Student: Which surface of the target does this minibinder cover? The target is a response regulator receiver domain-containing protein from Sediminibacterium.

Target: MPHTIKILLIEDDQDDIELLQETLRENGIDYELELIKDGGQVAGYLGNVREAPDVIVMDFNLPKIHGREILRDIRSATGFQHVPIVILSTSSATEDINYSYNQGASRYLIKPTTLAGIRNVVDVIVSLANEAGNENIVE

Starting binder: SFDELRRRVEAHKDSGNPVIRIYILLFRYFYKEYEETGGEEAAEARREGEENAAPLFRLVEEENQ

Co-folded model of the target and the binder:
Amino acid sequence: MPHTIKILLIEDDQDDIELLQETLRENGIDYELELIKDGGQVAGYLGNVREAPDVIVMDFNLPKIHGREILRDIRSATGFQHVPIVILSTSSATEDINYSYNQGASRYLIKPTTLAGIRNVVDVIVSLANEAGNENIVE
Amino acid sequence: SFDELRRRVEAHKDSGNPVIRIYILLFRYFYKEYEETGGEEAAEARREGEENAAPLFRLVEEENQ
């Protein structure tokens, strides 16, 4: 039976949320999406969730939301240290990229502006979610 | 005008074709950049938005055949 991919999306822009959802559906991905639009709610989610998602997708361009702090909080949370994290950002600045990987991001992707680009983002998300399910999770 | 292009693009927002809906969402990114900037940056965003609208309208035409 196909496995439903559990995705945690941290994103507050409705168009970006819809873009990901439409592309997942267009590619025939069987998924469940949990959405956090307010970065301040991430800590509560981490403390109350019964089962970690297969992949976390996080928009680094959240207004007034400390994406760097959220990334650190996720990697510090029990049960979340090995969950793949995909960062989506408009920034190609080396310091943003380096910080993300140093804090445990799995991939840093520039927000796409083409159909091919958003399809590639979905492919990366799915690949990482499946690798987590097929590999030992090491604490 | 670019505002008129936006209205033409948005007329298809309820399309049953997910690829058309994706192109609309990508167009909205460039329209937002156009509104938020000025000068050469806005001109560039307009040009990119026009380029992204072209494949959308081709798909609409193909569906109407």
């Amino acid at each position: 039976m196909p496995h439903t991919i559990k995705i945690l999306l941290i994103e507050d822009d409705q168009d970006d949320i819809e873009l990901l959802q439409e592309t997942l559906r267009e590619n025939g991905i069987d998924y469940e999406l949990e959405l956090i639009k307010d970065g301040g709610q991430v800590a509560g989610y981490l403390g109350n969730v019964r089962e970690a998602p297969d992949v976390i997708v996080m928009d680094f361009n959240l207004p007034k939301i400390h994406g760097r702090e959220i990334l650190r909080d996720i990697r510090s949370a029990t049960g979340f240290q090995h969950v793949p994290i995909v960062i989506l950002s408009t920034s190609s600045a080396t310091e943003d990229i380096n910080y993300s990987y140093n804090q445990g991001a799995s991939r840093y992707l520039i927000k796409p502006t083409t159909l091919a680009g958003i399809r590639n983002v979905v492919d990366v998300i799915v690949s990482l979610a499946n690798e987590a399910g097929n590999e030992n999770i090491v604490e | 005008s670019f505002d008129e292009l936006r209205r033409r693009v948005e007329a298809h927002k309820d399309s049953g074709n997910p690829v058309i809906r994706i192109y609309i969402l990508l167009f909205r990114y460039f329209y937002k950049e156009y509104e938020e900037t000025g000068g050469e940056e806005a001109a560039e965003a307009r040009r990119e938005g026009e380029e992204n609208a072209a494949p959308l309208f081709r798909l609409v035409e193909e569906e109407n055949q």

Tutor: The binder's second helix lies along an acidic target helix bearing Asp15, Glu18, Leu19, Glu22, Thr23 and Glu26. It also reaches the target's Asp13, Thr113, Thr114 and Leu115. Binding has not been measured; all structures and effects here are predictions. Each mutant is compared with the parent sequence, the best binder so far.

Student: Binder Arg28 forms a salt bridge with target Asp15. Is R28W expected to increase affinity?

Tutor: No, a decrease is expected. Trp28 finds no lasting contact, and binder Lys32 switches from target Asp13 to Asp15. A bulky ring probably suits this acidic edge poorly.

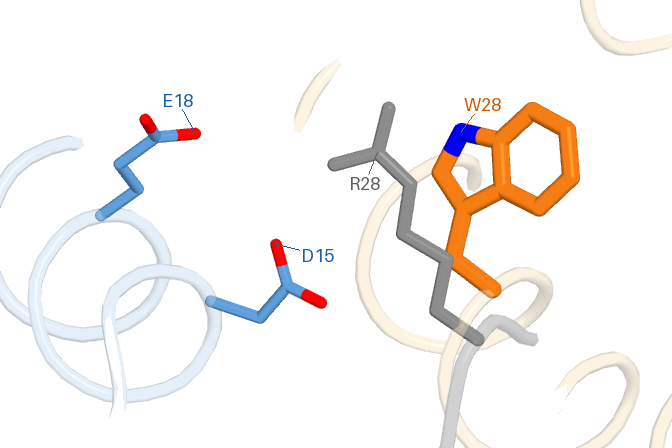
R28W near Asp15 and Glu18, with the old side chain gray, the new one orange and target residues blue. Throughout, dashed lines are the polar contacts of just the one model drawn; the discussion ignores those that don't recur across predictions.

Student: What consequence does R28T, replacing the same arginine, have for binding?

Tutor: Essentially none is predicted. Thr28 only grazes target Asp15, and binder Lys32 again switches to that aspartate. The arginine's bridge seems dispensable, which points to tryptophan itself as the earlier problem.

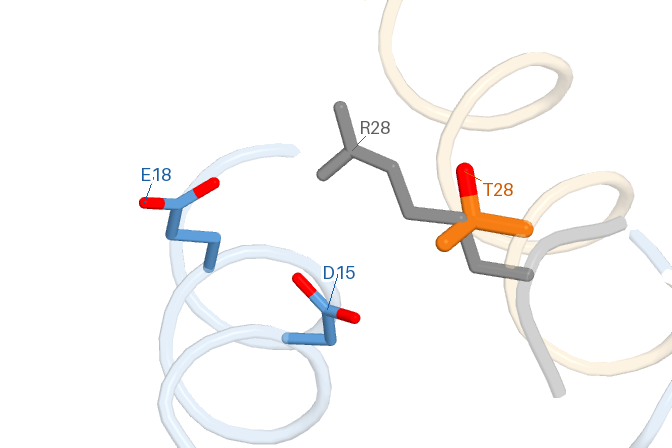
R28T near target Asp15 and Glu18.

Student: Binder Leu25 rests against target Asp15, Glu18 and Leu19. Is binding diminished in the L25A mutant?

Tutor: Yes, it is predicted to be diminished. Ala25 reaches only Leu19, and binder Arg28 moves its bridge to Glu18. A methyl group probably covers too little of the target helix.

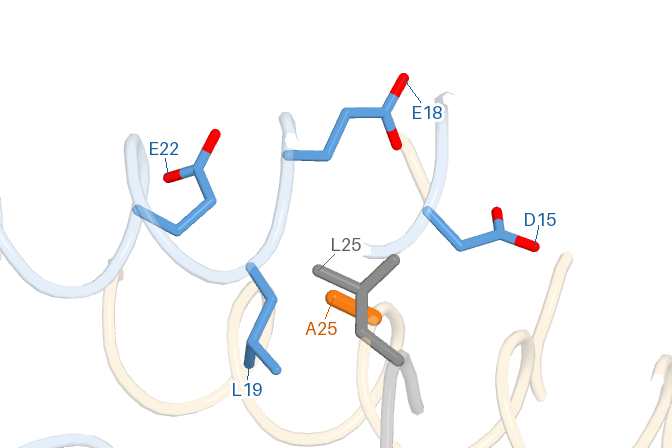
L25A with target Asp15, Glu18, Leu19 and Glu22.

Student: Binder Ile22 nestles among target Leu19, Glu22, Thr23, Glu26 and Leu115. Claim: I22M makes a better binder. Agree or disagree?

Tutor: Disagree; it is predicted to bind worse. Met22 touches the same residues, though binder Pro18 loses target Glu26. Flexible methionine may fit less snugly than branched isoleucine.

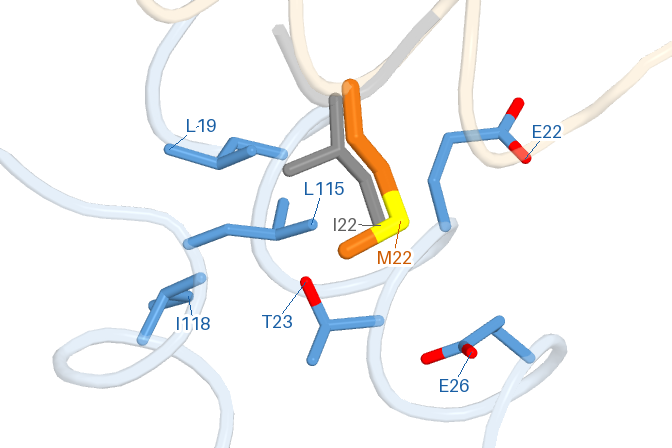
I22M among target Leu19, Glu22, Thr23, Glu26 and Leu115.

Student: L25E replaces the leucine lying against target Asp15, Glu18 and Leu19. Which binds more tightly, mutant or parent sequence?

Tutor: The parent sequence, by a large predicted margin. The mutant has no reliable placement, so its contacts are unknown. Glutamate would plausibly be repelled by the acids while losing hydrophobic contact with Leu19.

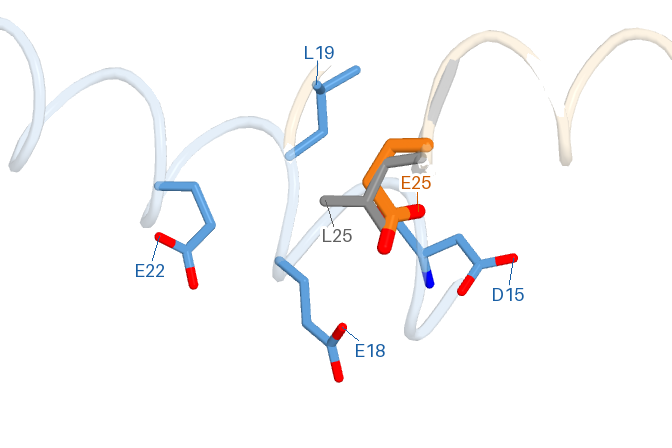
L25E, laid onto the earlier design's pose, near target Asp15, Glu18, Leu19 and Glu22.

Student: Binder Phe30 touches target Thr113. In deciding what to keep, should we expect F30Q to bind worse?

Tutor: No, about the same is expected. Gln30 still touches Thr113, and binder Asn52 gains a hydrogen bond to that threonine's backbone. An aromatic ring appears unnecessary here.

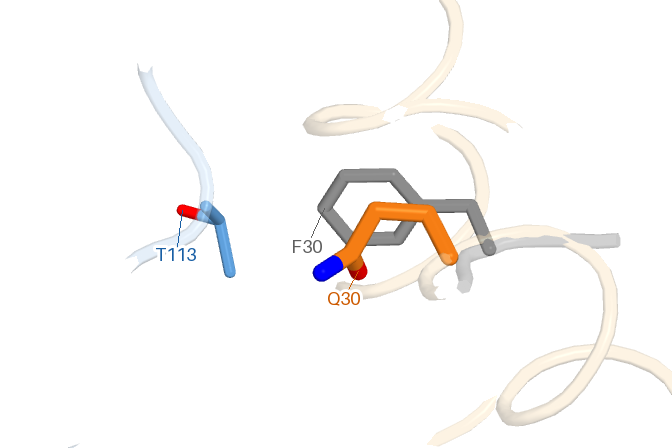
F30Q beside target Thr113.

Student: Binder Leu26 sits against target Leu19, Thr113 and Thr114. Is L26Y expected to raise affinity?

Tutor: No, a large drop is expected, and no binding arrangement emerges with confidence. Tyrosine may be too large for the space between the target's helix and loop.

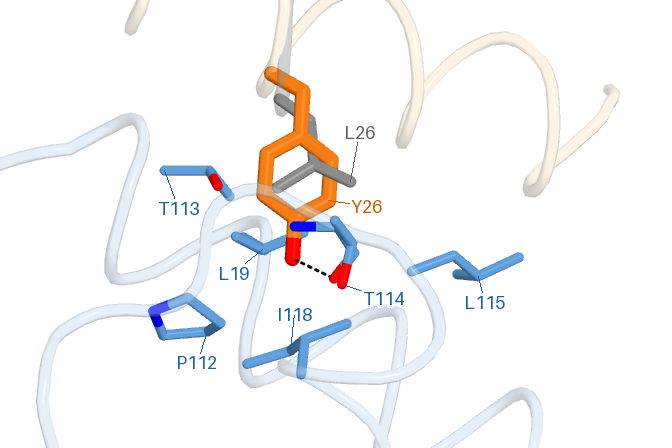
L26Y with target Leu19, Thr113, Thr114 and Leu115.

Student: What does I22L do to binding? That isoleucine spans target Leu19, Glu22, Thr23, Glu26 and Leu115.

Tutor: Predicted binding becomes much weaker. Leu22 misses Leu19, while binder Arg21 loses close contact with target Glu22 and binder Arg28 its bridge to Asp15. Leucine and isoleucine are isomers, so the position of the branch probably matters.

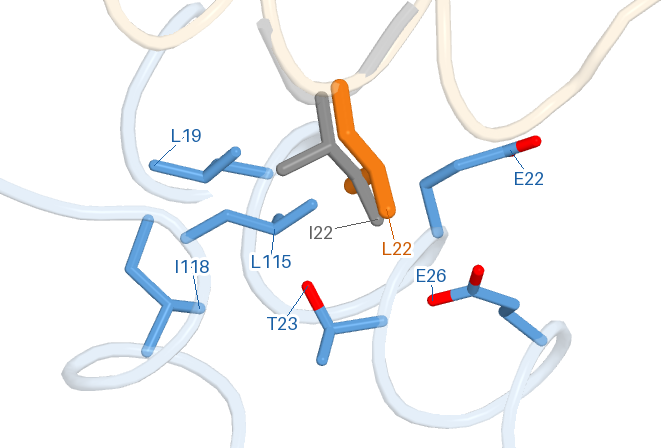
I22L among target Leu19, Glu22, Thr23, Glu26 and Leu115.

Student: I22K puts a positive charge in that same spot, beside target Glu22 and Glu26. Is binding diminished?

Tutor: Yes, in the prediction. Lys22 touches Glu22 and forms a salt bridge with Glu26, but the binder shifts and this side chain leaves Leu19, Thr23 and Leu115. The charge pair apparently cannot replace isoleucine's fit.

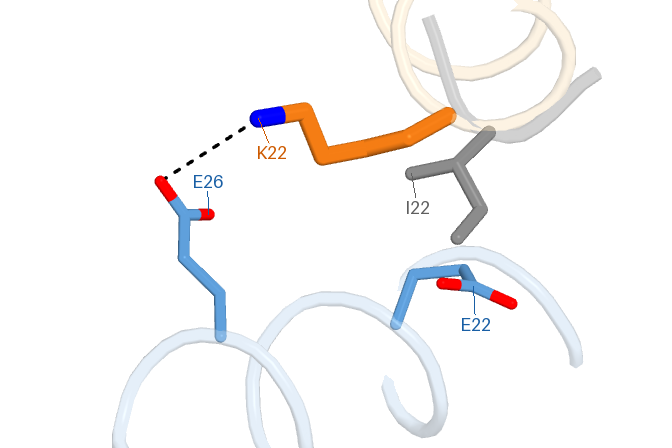
I22K with target Glu22 and Glu26, the old binder laid onto the new pose.

Student: Binder Tyr29 leans on target Thr113. Suppose I claim that Y29I binds better. Do you agree?

Tutor: I agree, it is predicted to bind better, and it becomes the parent sequence. Ile29 meets target Asp15 instead. Binder Leu25 gains target Glu22, Lys32 takes over Arg28's bridge to Asp15, and Asn52 hydrogen-bonds to the backbone of target Thr113. The smaller side chain may let the binder settle more closely.

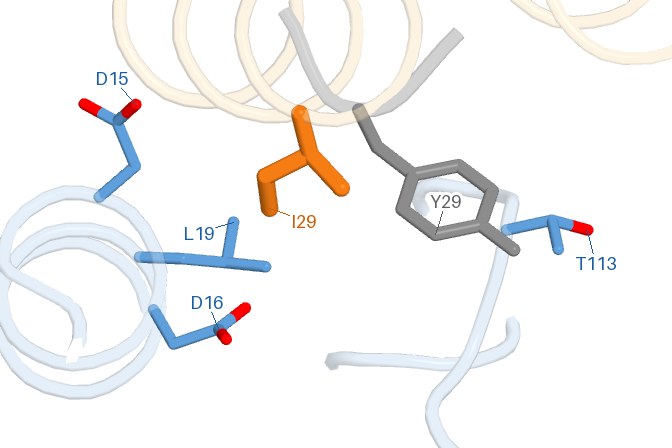
Y29I with target Asp15, Asp16, Leu19 and Thr113.

Student: Glu51, in the binder's third helix, has no stable target contact. Which binds more tightly, E51D or the parent sequence?

Tutor: The parent sequence is predicted to. Asp51 makes no lasting contact either, so contacts don't explain the loss. Aspartate's lower helix propensity is one possibility.

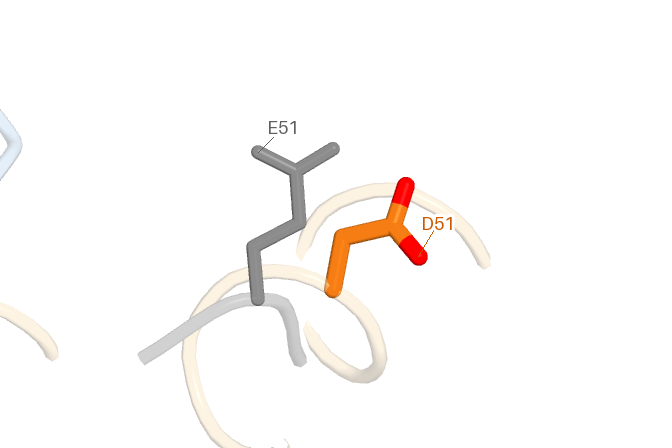
E51D, with no target residue close enough to draw.

Student: Binder Glu48, in that same helix, touches target Thr113. Should the E48I mutant bind worse?

Tutor: No, it is expected to bind far better, and it becomes the parent sequence, retaining Y29I. Ile48 touches the same threonine, so the gain probably comes from chemistry: a nonpolar group can cover threonine's methyl, and a negative charge is removed near an acidic target.

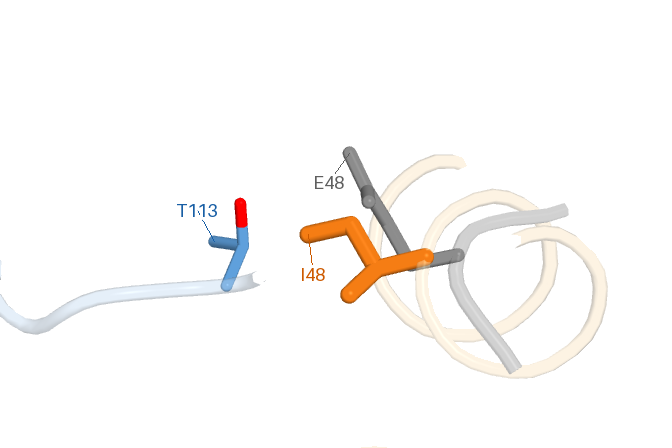
E48I beside target Thr113.

Student: Binder Tyr23 lies against target Leu115. Is an increase in affinity expected from Y23A?

Tutor: No, a large decrease is expected. Ala23 hardly reaches Leu115, probably leaving bare a hydrophobic surface that the ring covers.

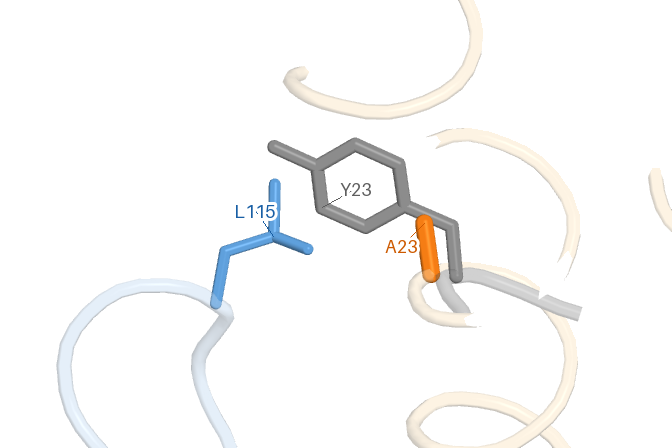
Y23A beside target Leu115.

Student: Binder Ile24 has no persistent target contact. What is the consequence of I24V?

Tutor: Predicted binding is about unchanged, although binder Leu26 loses target Thr113. Val24 also stays off the interface, where one carbon fewer seems tolerable. The parent sequence stays.

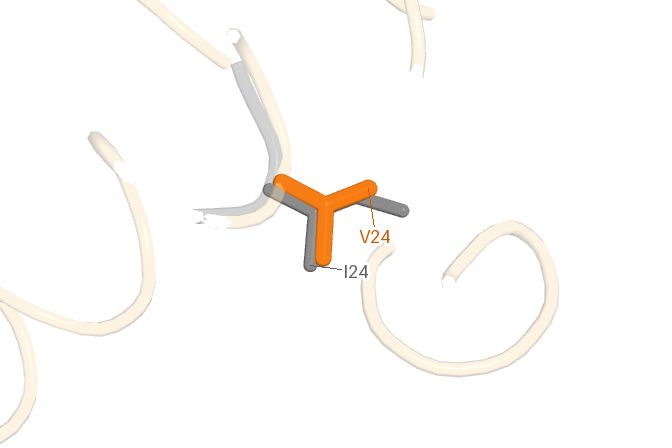
I24V, with no target residue close enough to draw.

Student: Arg7, in the binder's first helix, also lacks a regular target partner. Does R7A diminish binding?

Tutor: No, predicted binding is about the same. Ala7 has no partner either, and this charge seems too remote to matter. The substitution is not carried forward.

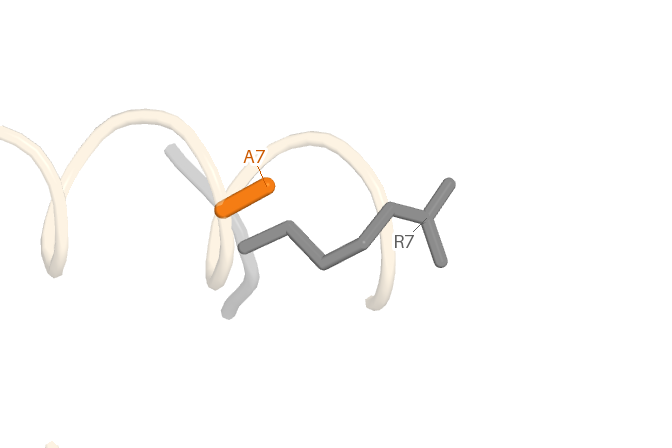
R7A, with no target residue close enough to draw.

Student: Binder Lys32 now forms salt bridges with target Asp13 and Asp15. Claim: K32G improves binding. Agree or disagree?

Tutor: Disagree; it is predicted to bind far worse. Gly32 holds neither aspartate. Losing the charge pairing probably hurts, and glycine may also loosen the helix.

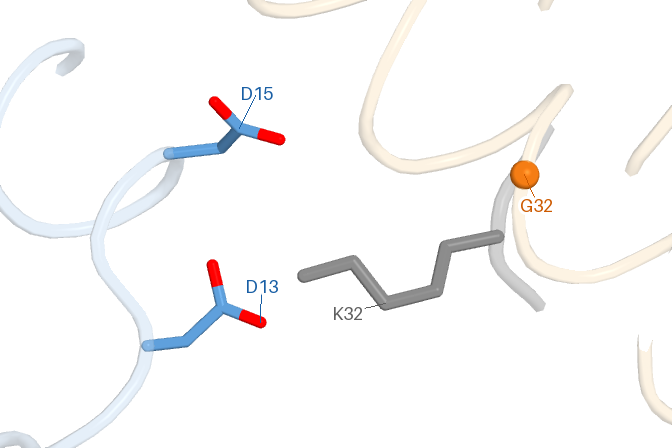
K32G near target Asp13 and Asp15.

Student: In the current parent sequence, Ile29 contacts target Asp15, Asp16 and Leu19. Which binds more tightly, that design or I29T?

Tutor: The parent sequence, by a wide computed margin. Thr29 hydrogen-bonds to Asp16 but gives up the packing. Given tyrosine's showing too, this position seems to favor a medium-sized nonpolar side chain.

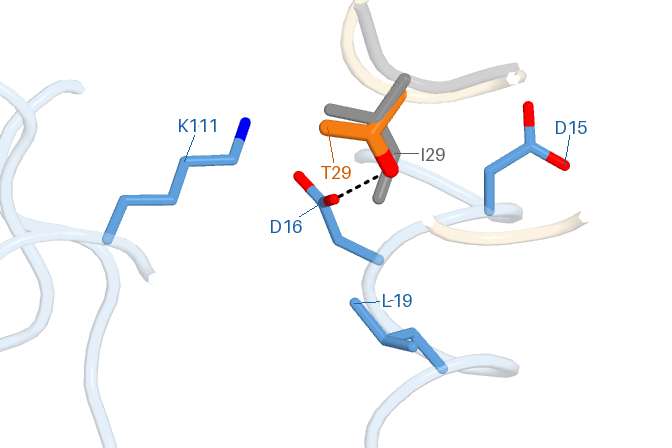
I29T with target Asp15, Asp16, Leu19 and Lys111.

Student: Y23E replaces the tyrosine covering target Leu115. Should this mutant bind worse?

Tutor: Yes, far worse in the prediction. Glu23 only brushes Leu115, binder Leu26 loses target Thr113, and binder Ile29 loses target Leu19. As with alanine, the missing hydrophobic cover is the likely cause.

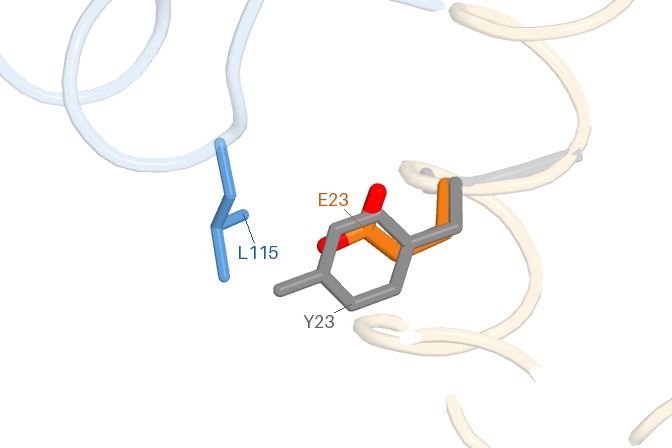
Y23E beside target Leu115.

Student: K32Y replaces the lysine paired with target Asp13 and Asp15. Is affinity expected to increase?

Tutor: No, a decrease is expected, though a smaller one than with glycine. Tyr32 just skims Asp15. Both substitutions remove the salt bridges, suggesting that the positive charge matters.

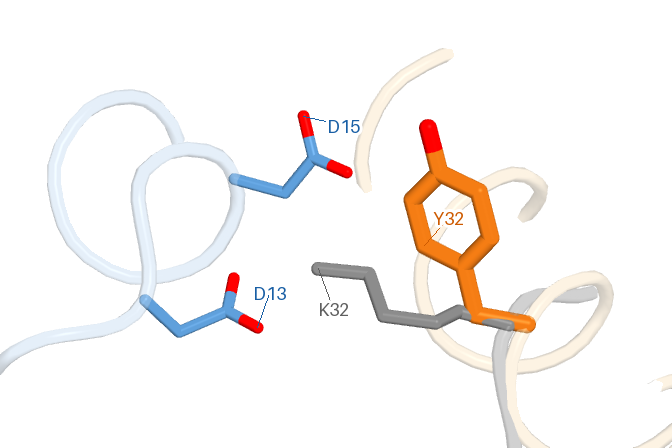
K32Y near target Asp13 and Asp15.

Student: Which design is best overall?

Tutor: The one carrying Y29I and E48I. It is predicted to bind far better than the starting design, with a confidently modelled interface.

Final binder: SFDELRRRVEAHKDSGNPVIRIYILLFRIFYKEYEETGGEEAAEARRIGEENAAPLFRLVEEENQ

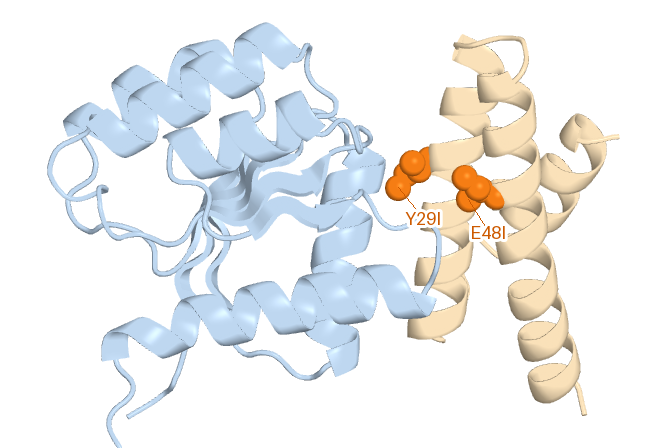
The final complex, with the target pale blue, the binder pale orange and the side chains that differ from the start as orange spheres.

Student: What does this target want from a binder?

Tutor: The predictions favor a closely fitted nonpolar face on the binder's second helix. That means Ile22 against target Thr23, Leu115 and the nearby glutamates, the ring of Tyr23 over target Leu115, and Leu25, Leu26 and Ile29 around target Leu19. From the third helix, they favor nonpolar Ile48 over glutamate against target Thr113. At the acidic edge, they favor positively charged Lys32 beside target Asp13 and Asp15.

Binder positions 7, 24 and 30 tolerate the substitutions tried, and 28 accepts threonine. The predictions argue against bulky rings at binder positions 26, 28 and 29, alanine or glutamate at 23 and 25, threonine at 29, and losing the charge at 32. Even conservative changes such as I22L and E51D can cost predicted affinity.